Designing a minibinder against azurin

A phenylalanine sits in a loop of azurin from Methylobacillus flagellatus, with a second phenylalanine, several methionines and a helix bearing charged side chains nearby. This surface is the site considered here for a 70-residue minibinder.

Target sequence: ASNCEVNVSAGDSMAFNTRSIDIPKSCKEFTVNFAHTGTASKAGMGHNWVLARSADVNDLAKAGVEAGIDKNFIPPNDPRVLAYTPLVGGGEKTSVTFKPSILKDGESYSFYCSFAFHSFMMRGTVKLVD

Starting binder sequence: MTNIEFYEIFLSGVEKGEKPEDILEELKKNGVEVEVDEEEDAKEFLEVIMKKLSPEFLKTEKKFVESLKQ

Folding the sequences together gives this model.
Amino acid sequence: ASNCEVNVSAGDSMAFNTRSIDIPKSCKEFTVNFAHTGTASKAGMGHNWVLARSADVNDLAKAGVEAGIDKNFIPPNDPRVLAYTPLVGGGEKTSVTFKPSILKDGESYSFYCSFAFHSFMMRGTVKLVD
Amino acid sequence: MTNIEFYEIFLSGVEKGEKPEDILEELKKNGVEVEVDEEEDAKEFLEVIMKKLSPEFLKTEKKFVESLKQ
Repeated sequence: ASNCEVNVSAGDSMAFNTRSIDIPKSCKEFTVNFAHTGTASKAGMGHNWVLARSADVNDLAKAGVEAGIDKNFIPPNDPRVLAYTPLVGGGEKTSVTFKPSILKDGESYSFYCSFAFHSFMMRGTVKLVD
Repeated sequence: MTNIEFYEIFLSGVEKGEKPEDILEELKKNGVEVEVDEEEDAKEFLEVIMKKLSPEFLKTEKKFVESLKQ
């Protein structure tokens, strides 16, 4: 259903089109459709959408830098990464589907872009809602 | 401050060899809000970026950002 799916984008201004995503608790699965609306290459201004507990984002970003672009700036097999899309460059699209049941009420969750240091400015909140 | 302006400040500081704490202070002067209890974590993140990303990657990023202004 349309309320179990969201379109998120980021472009050459290094910003997501939203600062928050609400996920209805009724969704069995939730899909994030992610688009790079710019023209810049993945290597120069790549973007992705990564879901994690808010408290883990800074450590994941640091580990992602060490993992490098070939790993989408995401530490491989890290259980703190709850969901992610691969990196995309300008004009490209991708998506990820996950089960909202992986999220707990009362916990703080964020989405961010893992490319290099983009997470310093490219973050938003994810909330379960009724 | 735009996210591209943020990126320029960071890249300029790295190119000039500025310390992470000085780069963070410049970002704060330009409107980046950092909570007091998060400043050390932000500085540590900047240190990781400055140490782990290749000079070639950072130089390429600088040229890319500069091209967006033209």

All structures and binding outcomes here are computed predictions, not measurements. Each round applies substitutions to the parent, meaning the best design so far, and is judged against it. Substituted residues always belong to the binder.

Round 1 changes Lys52 to Phe in helix 3. The starting design has no reliable placement on azurin, so the lysine has no assignable contacts. What does trading a charge for a ring do?

Result: Predicted binding is greatly improved, and this design becomes the parent. Phe52 rests against target Glu66. The ring may offer a firmer packing surface than flexible lysine, though this contact hardly explains so large a gain.

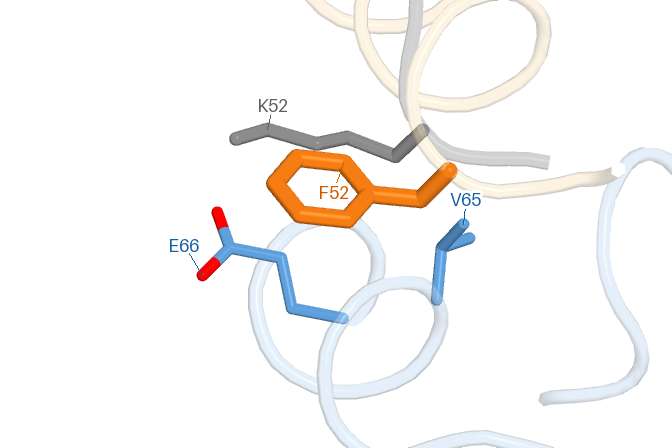
Lys52 to Phe near target Val65 and Glu66, with the old side chain gray, the new one orange and target residues blue. Throughout, dashed lines are the polar contacts of just the one model drawn; the text counts only contacts that most of the models share.

Round 2 changes Glu61 to Gln and Phe64 to Ile in helix 4. Glu61 touches target Gly44, while Phe64 covers target Ala40, Gly44 and Met45. How does the pair fare?

Result: The design is predicted to bind better, and both substitutions are carried forward. Both new residues touch Gly44, and Gln61 hydrogen-bonds to its backbone. An amide can donate a hydrogen bond where a carboxylate cannot, a plausible benefit, although neither substitution is tested alone.

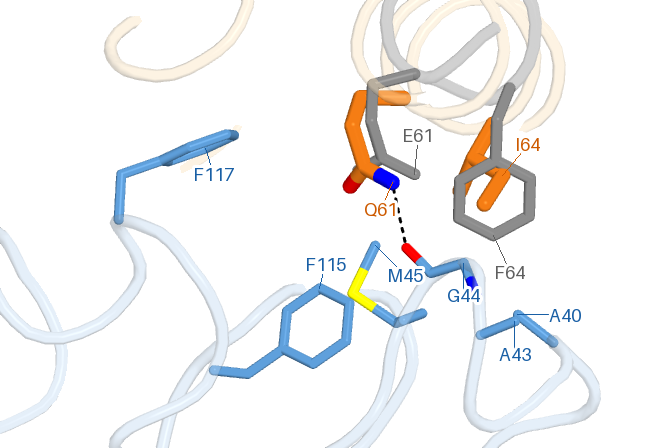
Glu61 to Gln and Phe64 to Ile, with target Ala40, Ala43, Gly44 and Met45.

Round 3 changes Leu24 to Ile in helix 2, where the leucine only grazes target Phe120. Does the different branching matter?

Result: Predicted binding is essentially unchanged, and the parent stays. Ile24 makes no consistent contact with azurin, suggesting that this position is peripheral.

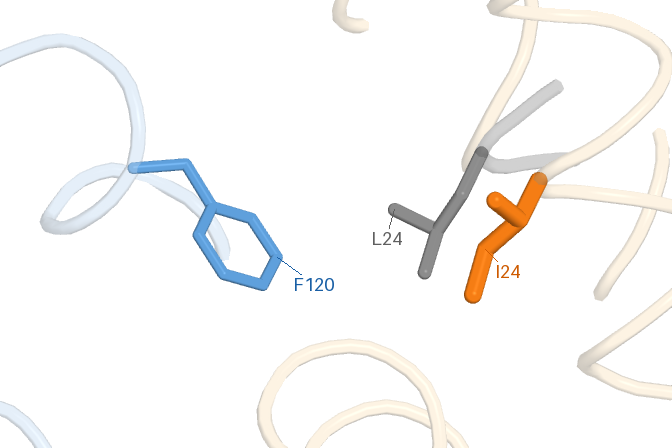
Leu24 to Ile, shown with target Phe120.

Round 4 changes Asn3 to Phe in helix 1 and Leu53 to Met in a loop. Asn3 hydrogen-bonds to the backbone of target Met14 and touches Met14 and Met121; Leu53 meets target Val65 and Phe73. What follows?

Result: The modelled interaction gets much weaker, and the parent is kept. The binder no longer settles into a dependable position. Phenylalanine cannot replace asparagine's side-chain hydrogen bonding, which may matter, but Met53 could also contribute.

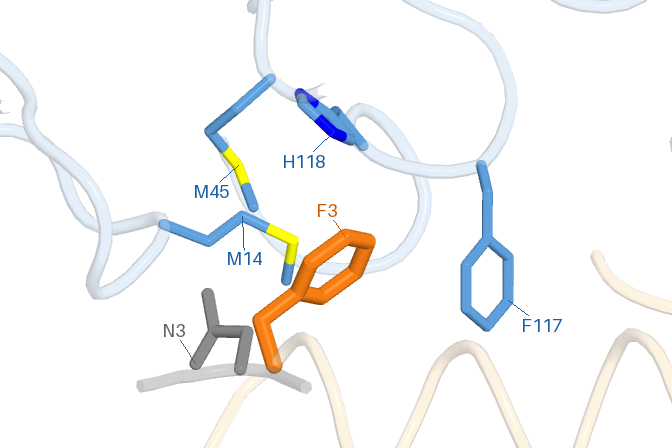
Asn3 to Phe, with the old binder overlaid on the new pose near target Met14, Met45, Phe117 and His118.

Round 5 changes Phe10 to Leu in helix 1 and Ile49 to Ala in helix 3. Both old residues contact target Phe117, and Phe10 also meets target Phe120. What do smaller side chains do here?

Result: The design is predicted to bind far better and becomes the parent. Leu10 and Ala49 keep the same partners. Elsewhere, binder Ile4 gains contact with target Met14, binder Glu38 hydrogen-bonds to target Asn58, and binder Glu44 lies against target Lys62. Less bulk may let the helices seat better around the target's rings, though the credit cannot be divided.

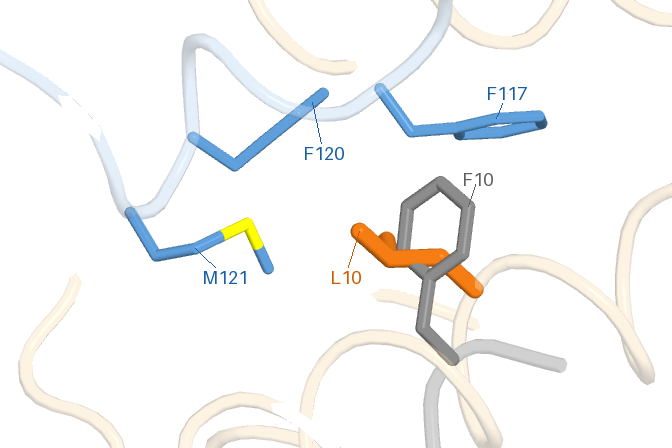
Phe10 to Leu beside target Phe117, Phe120 and Met121.

Round 6 changes Phe6 to Ser in helix 1 and Glu44 to Asp in helix 3. Phe6 lies against target Phe120 and Met121, and Glu44 forms a salt bridge with target Lys62. How does the design respond?

Result: Predicted binding is reduced, so the parent stands. Ser6 retains only Met121, Asp44 scarcely reaches Lys62, and binder Asp41 loses its polar bonds to target Asn58 and Lys62. Shortening both side chains may loosen the fit, but the contacts alone do not identify the cause.

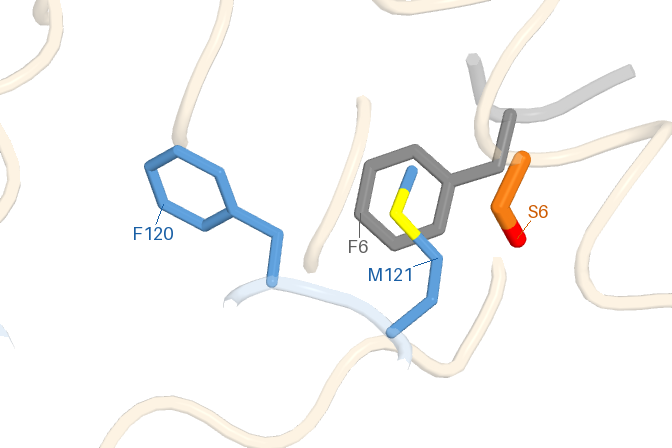
Phe6 to Ser beside target Phe120 and Met121.

Round 7 changes Asp41 to Asn in helix 3. On the target, Asp41 hydrogen-bonds to Asn58, pairs with Lys62 and sits near the similarly charged Asp59. What happens without its charge?

Result: The modelled interaction is about as strong as before, and the parent remains. Asn41 still touches Asn58 but lacks the hydrogen bond and salt bridge. Relief from repulsion by Asp59 may offset those losses.

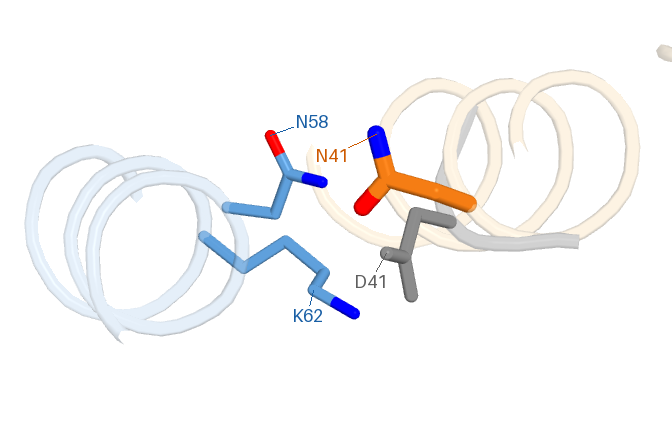
Asp41 to Asn with target Asn58 and Lys62.

Round 8 changes Asp41 to Ser and Val48 to Arg, both in helix 3. Asp41 bonds with target Asn58 and Lys62, while Val48 touches target Lys62 and Val65. Does the balance shift?

Result: Predicted binding stays about level, and neither substitution is kept. Ser41 preserves the hydrogen bond to Asn58. Arg48 touches Lys62 and forms a salt bridge with target Glu66, but leaves Val65. Gains and losses may roughly cancel.

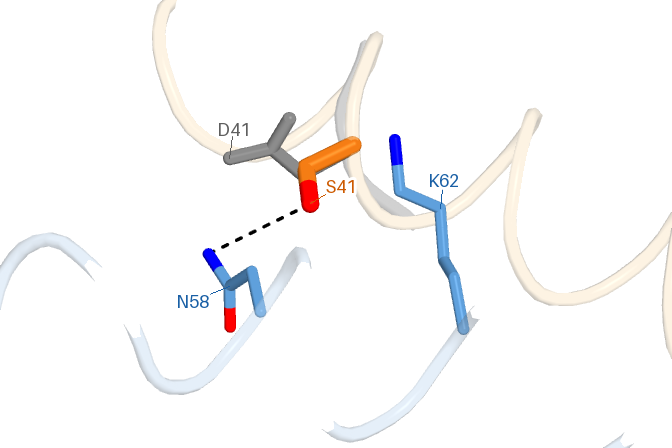
Asp41 to Ser with target Asn58 and Lys62.

Round 9 changes Phe6 to Met and Glu44 to Asn. In the parent, Phe6 contacts target Phe120 and Met121, and Glu44 pairs with target Lys62. What is the effect?

Result: The design is predicted to bind about as well as the parent, which is retained. Met6 keeps both partners, plausibly standing in for the hydrophobic ring. Asn44 only brushes Lys62, and binder Asp41 also loses its salt bridge there, so these charge pairs appear dispensable.

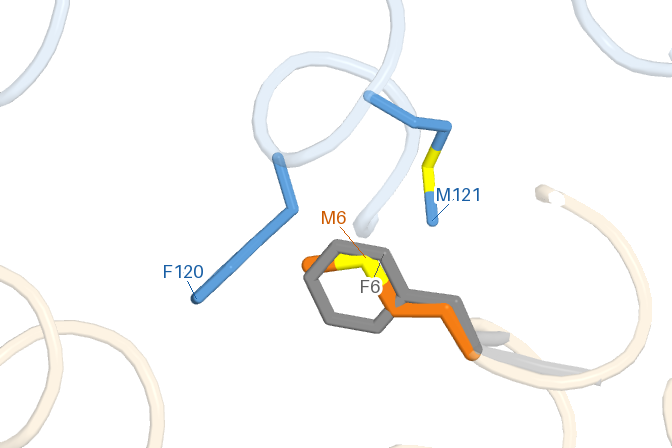
Phe6 to Met beside target Phe120 and Met121.

Round 10 changes Tyr7 to Gln and Val14 to Leu in helix 1. Both old residues touch target Phe117, and Tyr7 also touches target Met14. How does this compare with the parent?

Result: Predicted binding is sharply reduced, and the pair is dropped. The new residues keep the same partners, so their contacts do not explain the size of the fall. Elsewhere, losses include binder Ile4 on Met14 and binder Ala42 on target Phe120. Removing tyrosine's broad ring or crowding Phe117 with leucine could be responsible.

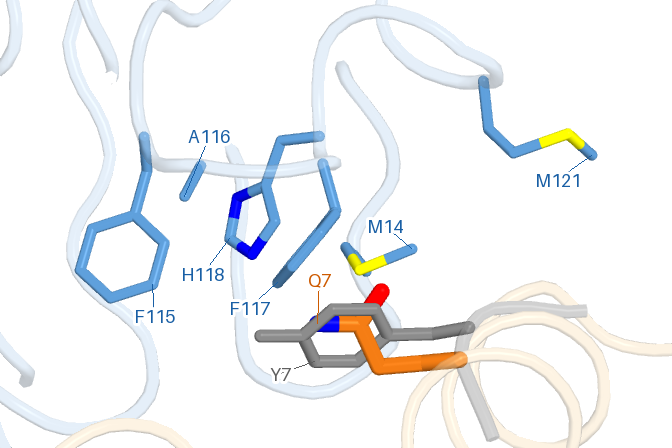
Tyr7 to Gln among target Met14, Phe115, Phe117 and Met121.

Round 11 changes Phe6 to Lys and, in helix 3, Phe45 to Asn. Phe6 meets target Phe120 and Met121, while Phe45 spans target Ala61, Lys62, Val65, Phe117 and Phe120. What comes of making both polar?

Result: Predicted binding is roughly unchanged, and the parent stays. Lys6 keeps Met121, which binder Tyr7 now also touches. Asn45 retains Ala61, Lys62 and Phe120 and adds a hydrogen bond to target Asn58. The new contacts may compensate for the missing rings.

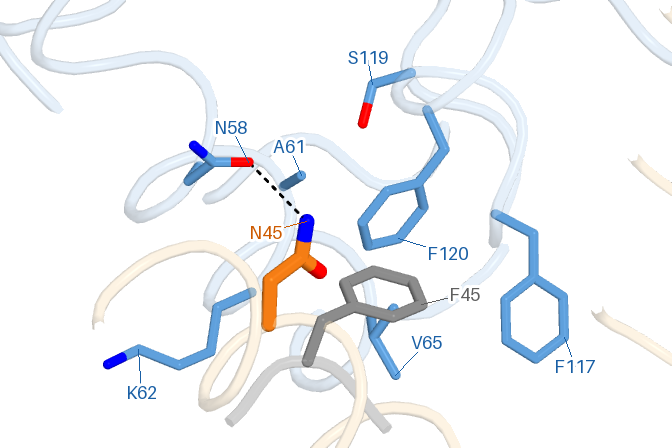
Phe45 to Asn among target Asn58, Ala61, Lys62, Val65, Phe117 and Phe120.

Round 12 changes Asn3 to Phe and Ile4 to Asp in helix 1. Both old residues lie against target Met14, with Asn3 also bonding to its backbone and touching target Met121. What is the outcome?

Result: The design is predicted to bind far worse and is set aside. It has no reliable bound position. Phe3 is shared with round 4, which casts suspicion on it without isolating it, and placing charged Asp4 beside a methionine may also be costly.

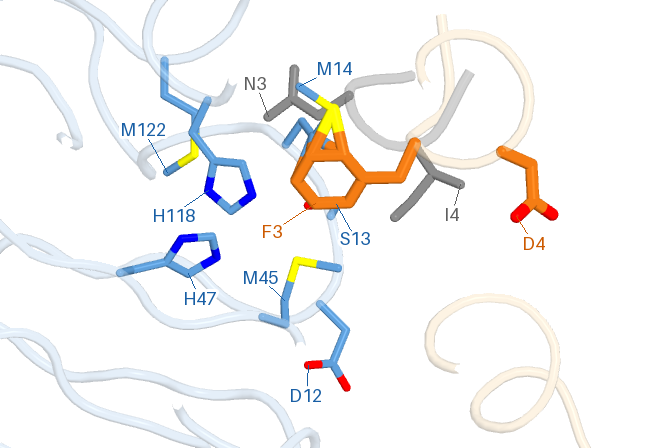
Asn3 to Phe and Ile4 to Asp, with the old binder overlaid on the new pose near target Asp12, Ser13, Met14 and Met45.

Round 13 changes Phe6 to Lys and Val14 to Gln. Phe6 rests on target Phe120 and Met121, and Val14 on target Phe117. How does this more polar helix 1 fare?

Result: The modelled interaction holds about steady, leaving the parent in place. Lys6 touches Met121, Gln14 touches Phe117, and binder Val32 picks up Phe120. The methylene groups of lysine and glutamine probably supply enough packing surface.

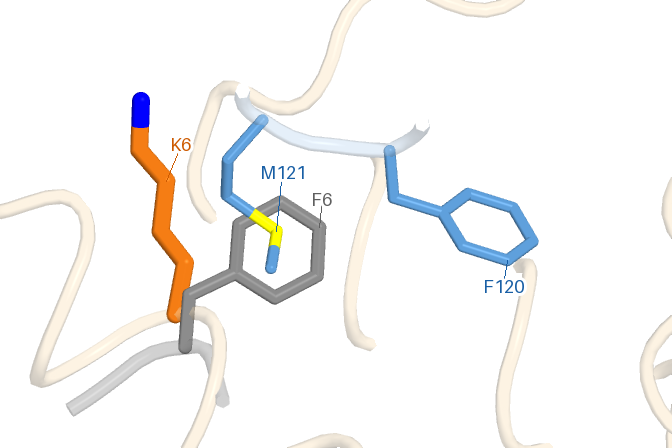
Phe6 to Lys beside target Phe120 and Met121.

Round 14 changes Leu10 to Ile and Val48 to Tyr. Leu10 contacts target Phe117 and Phe120, and Val48 contacts target Lys62 and Val65. What do the new shapes do?

Result: The modelled interaction gets weaker, and the parent is kept. Ile10 still meets both rings, but Tyr48 retains only Lys62, and binder Glu38 and Asp41 lose polar bonds to the target. Isoleucine's branching near the backbone or tyrosine's bulk may shift the helices.

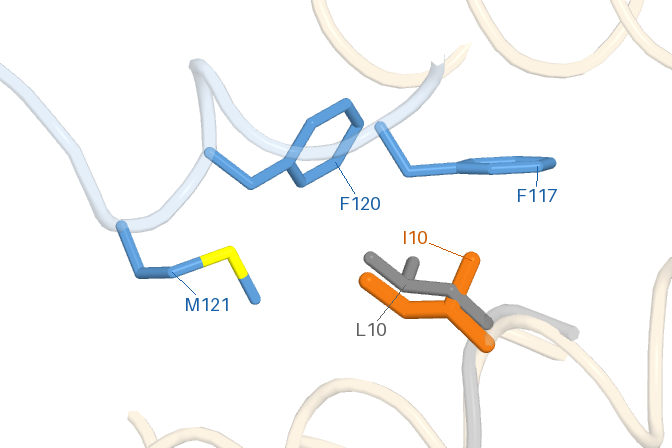
Leu10 to Ile beside target Phe117, Phe120 and Met121.

Round 15 changes Tyr7 to Glu and Leu53 to Phe. Tyr7 touches target Met14 and Phe117, and in this parent Leu53 touches target Val65, Ala116 and Phe117. What does this combination bring?

Result: The design is predicted to bind worse and is not adopted. Both positions keep their partners, and Phe53 adds target Phe73, but binder Ile4 leaves Met14 and binder Val48 leaves target Lys62. As in round 10, loss of the tyrosine ring is a possible cause, though again it is not isolated.

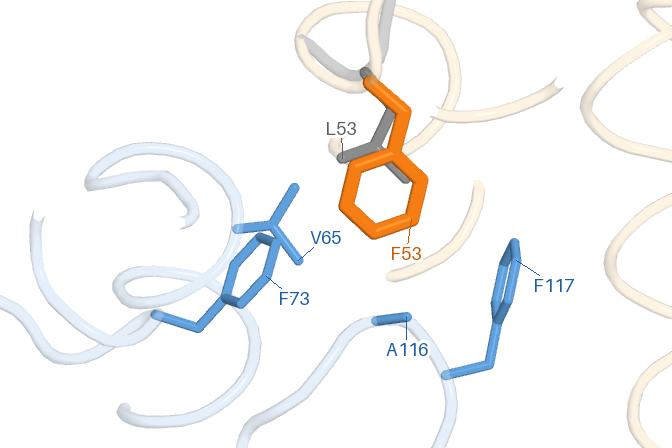
Leu53 to Phe among target Val65, Phe73, Ala116 and Phe117.

The best design overall comes from round 5 and is predicted to bind far better than the start, with a confidently modelled interface. It carries Phe10 to Leu, Ile49 to Ala, Lys52 to Phe, Glu61 to Gln and Phe64 to Ile.

Final binder sequence: MTNIEFYEILLSGVEKGEKPEDILEELKKNGVEVEVDEEEDAKEFLEVAMKFLSPEFLKTQKKIVESLKQ

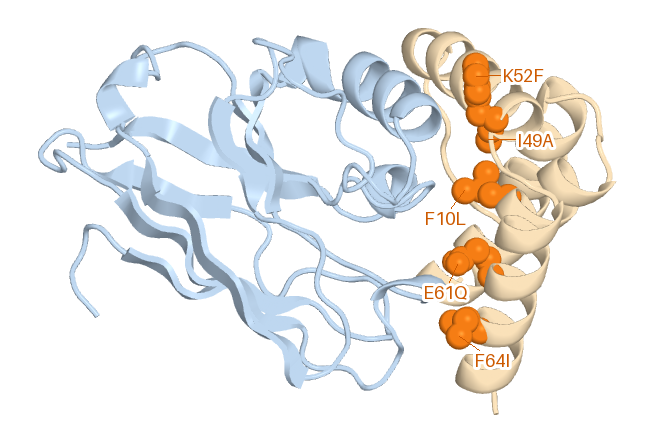
The whole final complex, with azurin pale blue, the binder pale orange and side chains that differ from the start as orange spheres.

The predictions favor a binder that surrounds target Phe117 and Phe120 with hydrophobic side chains of suitable size: a ring at Tyr7, the compact pairing of Leu10 and Ala49, and Leu53 alongside. They also favor binder Phe52 against target Glu66, the only gain traced to a single substitution, and amides that reach the target backbone, with binder Asn3 at Met14 and binder Gln61 at Ala43 and Gly44.

Binder positions 6 and 45 accept some nonaromatic replacements in the combinations tried, and salt bridges to target Lys62 appear optional. On the evidence of paired substitutions, the predictions argue against a bulky ring at binder position 3, replacing Tyr7 with Gln or Glu, shortening positions 6 and 44 to Ser and Asp together, and combining Ile10 with Tyr48.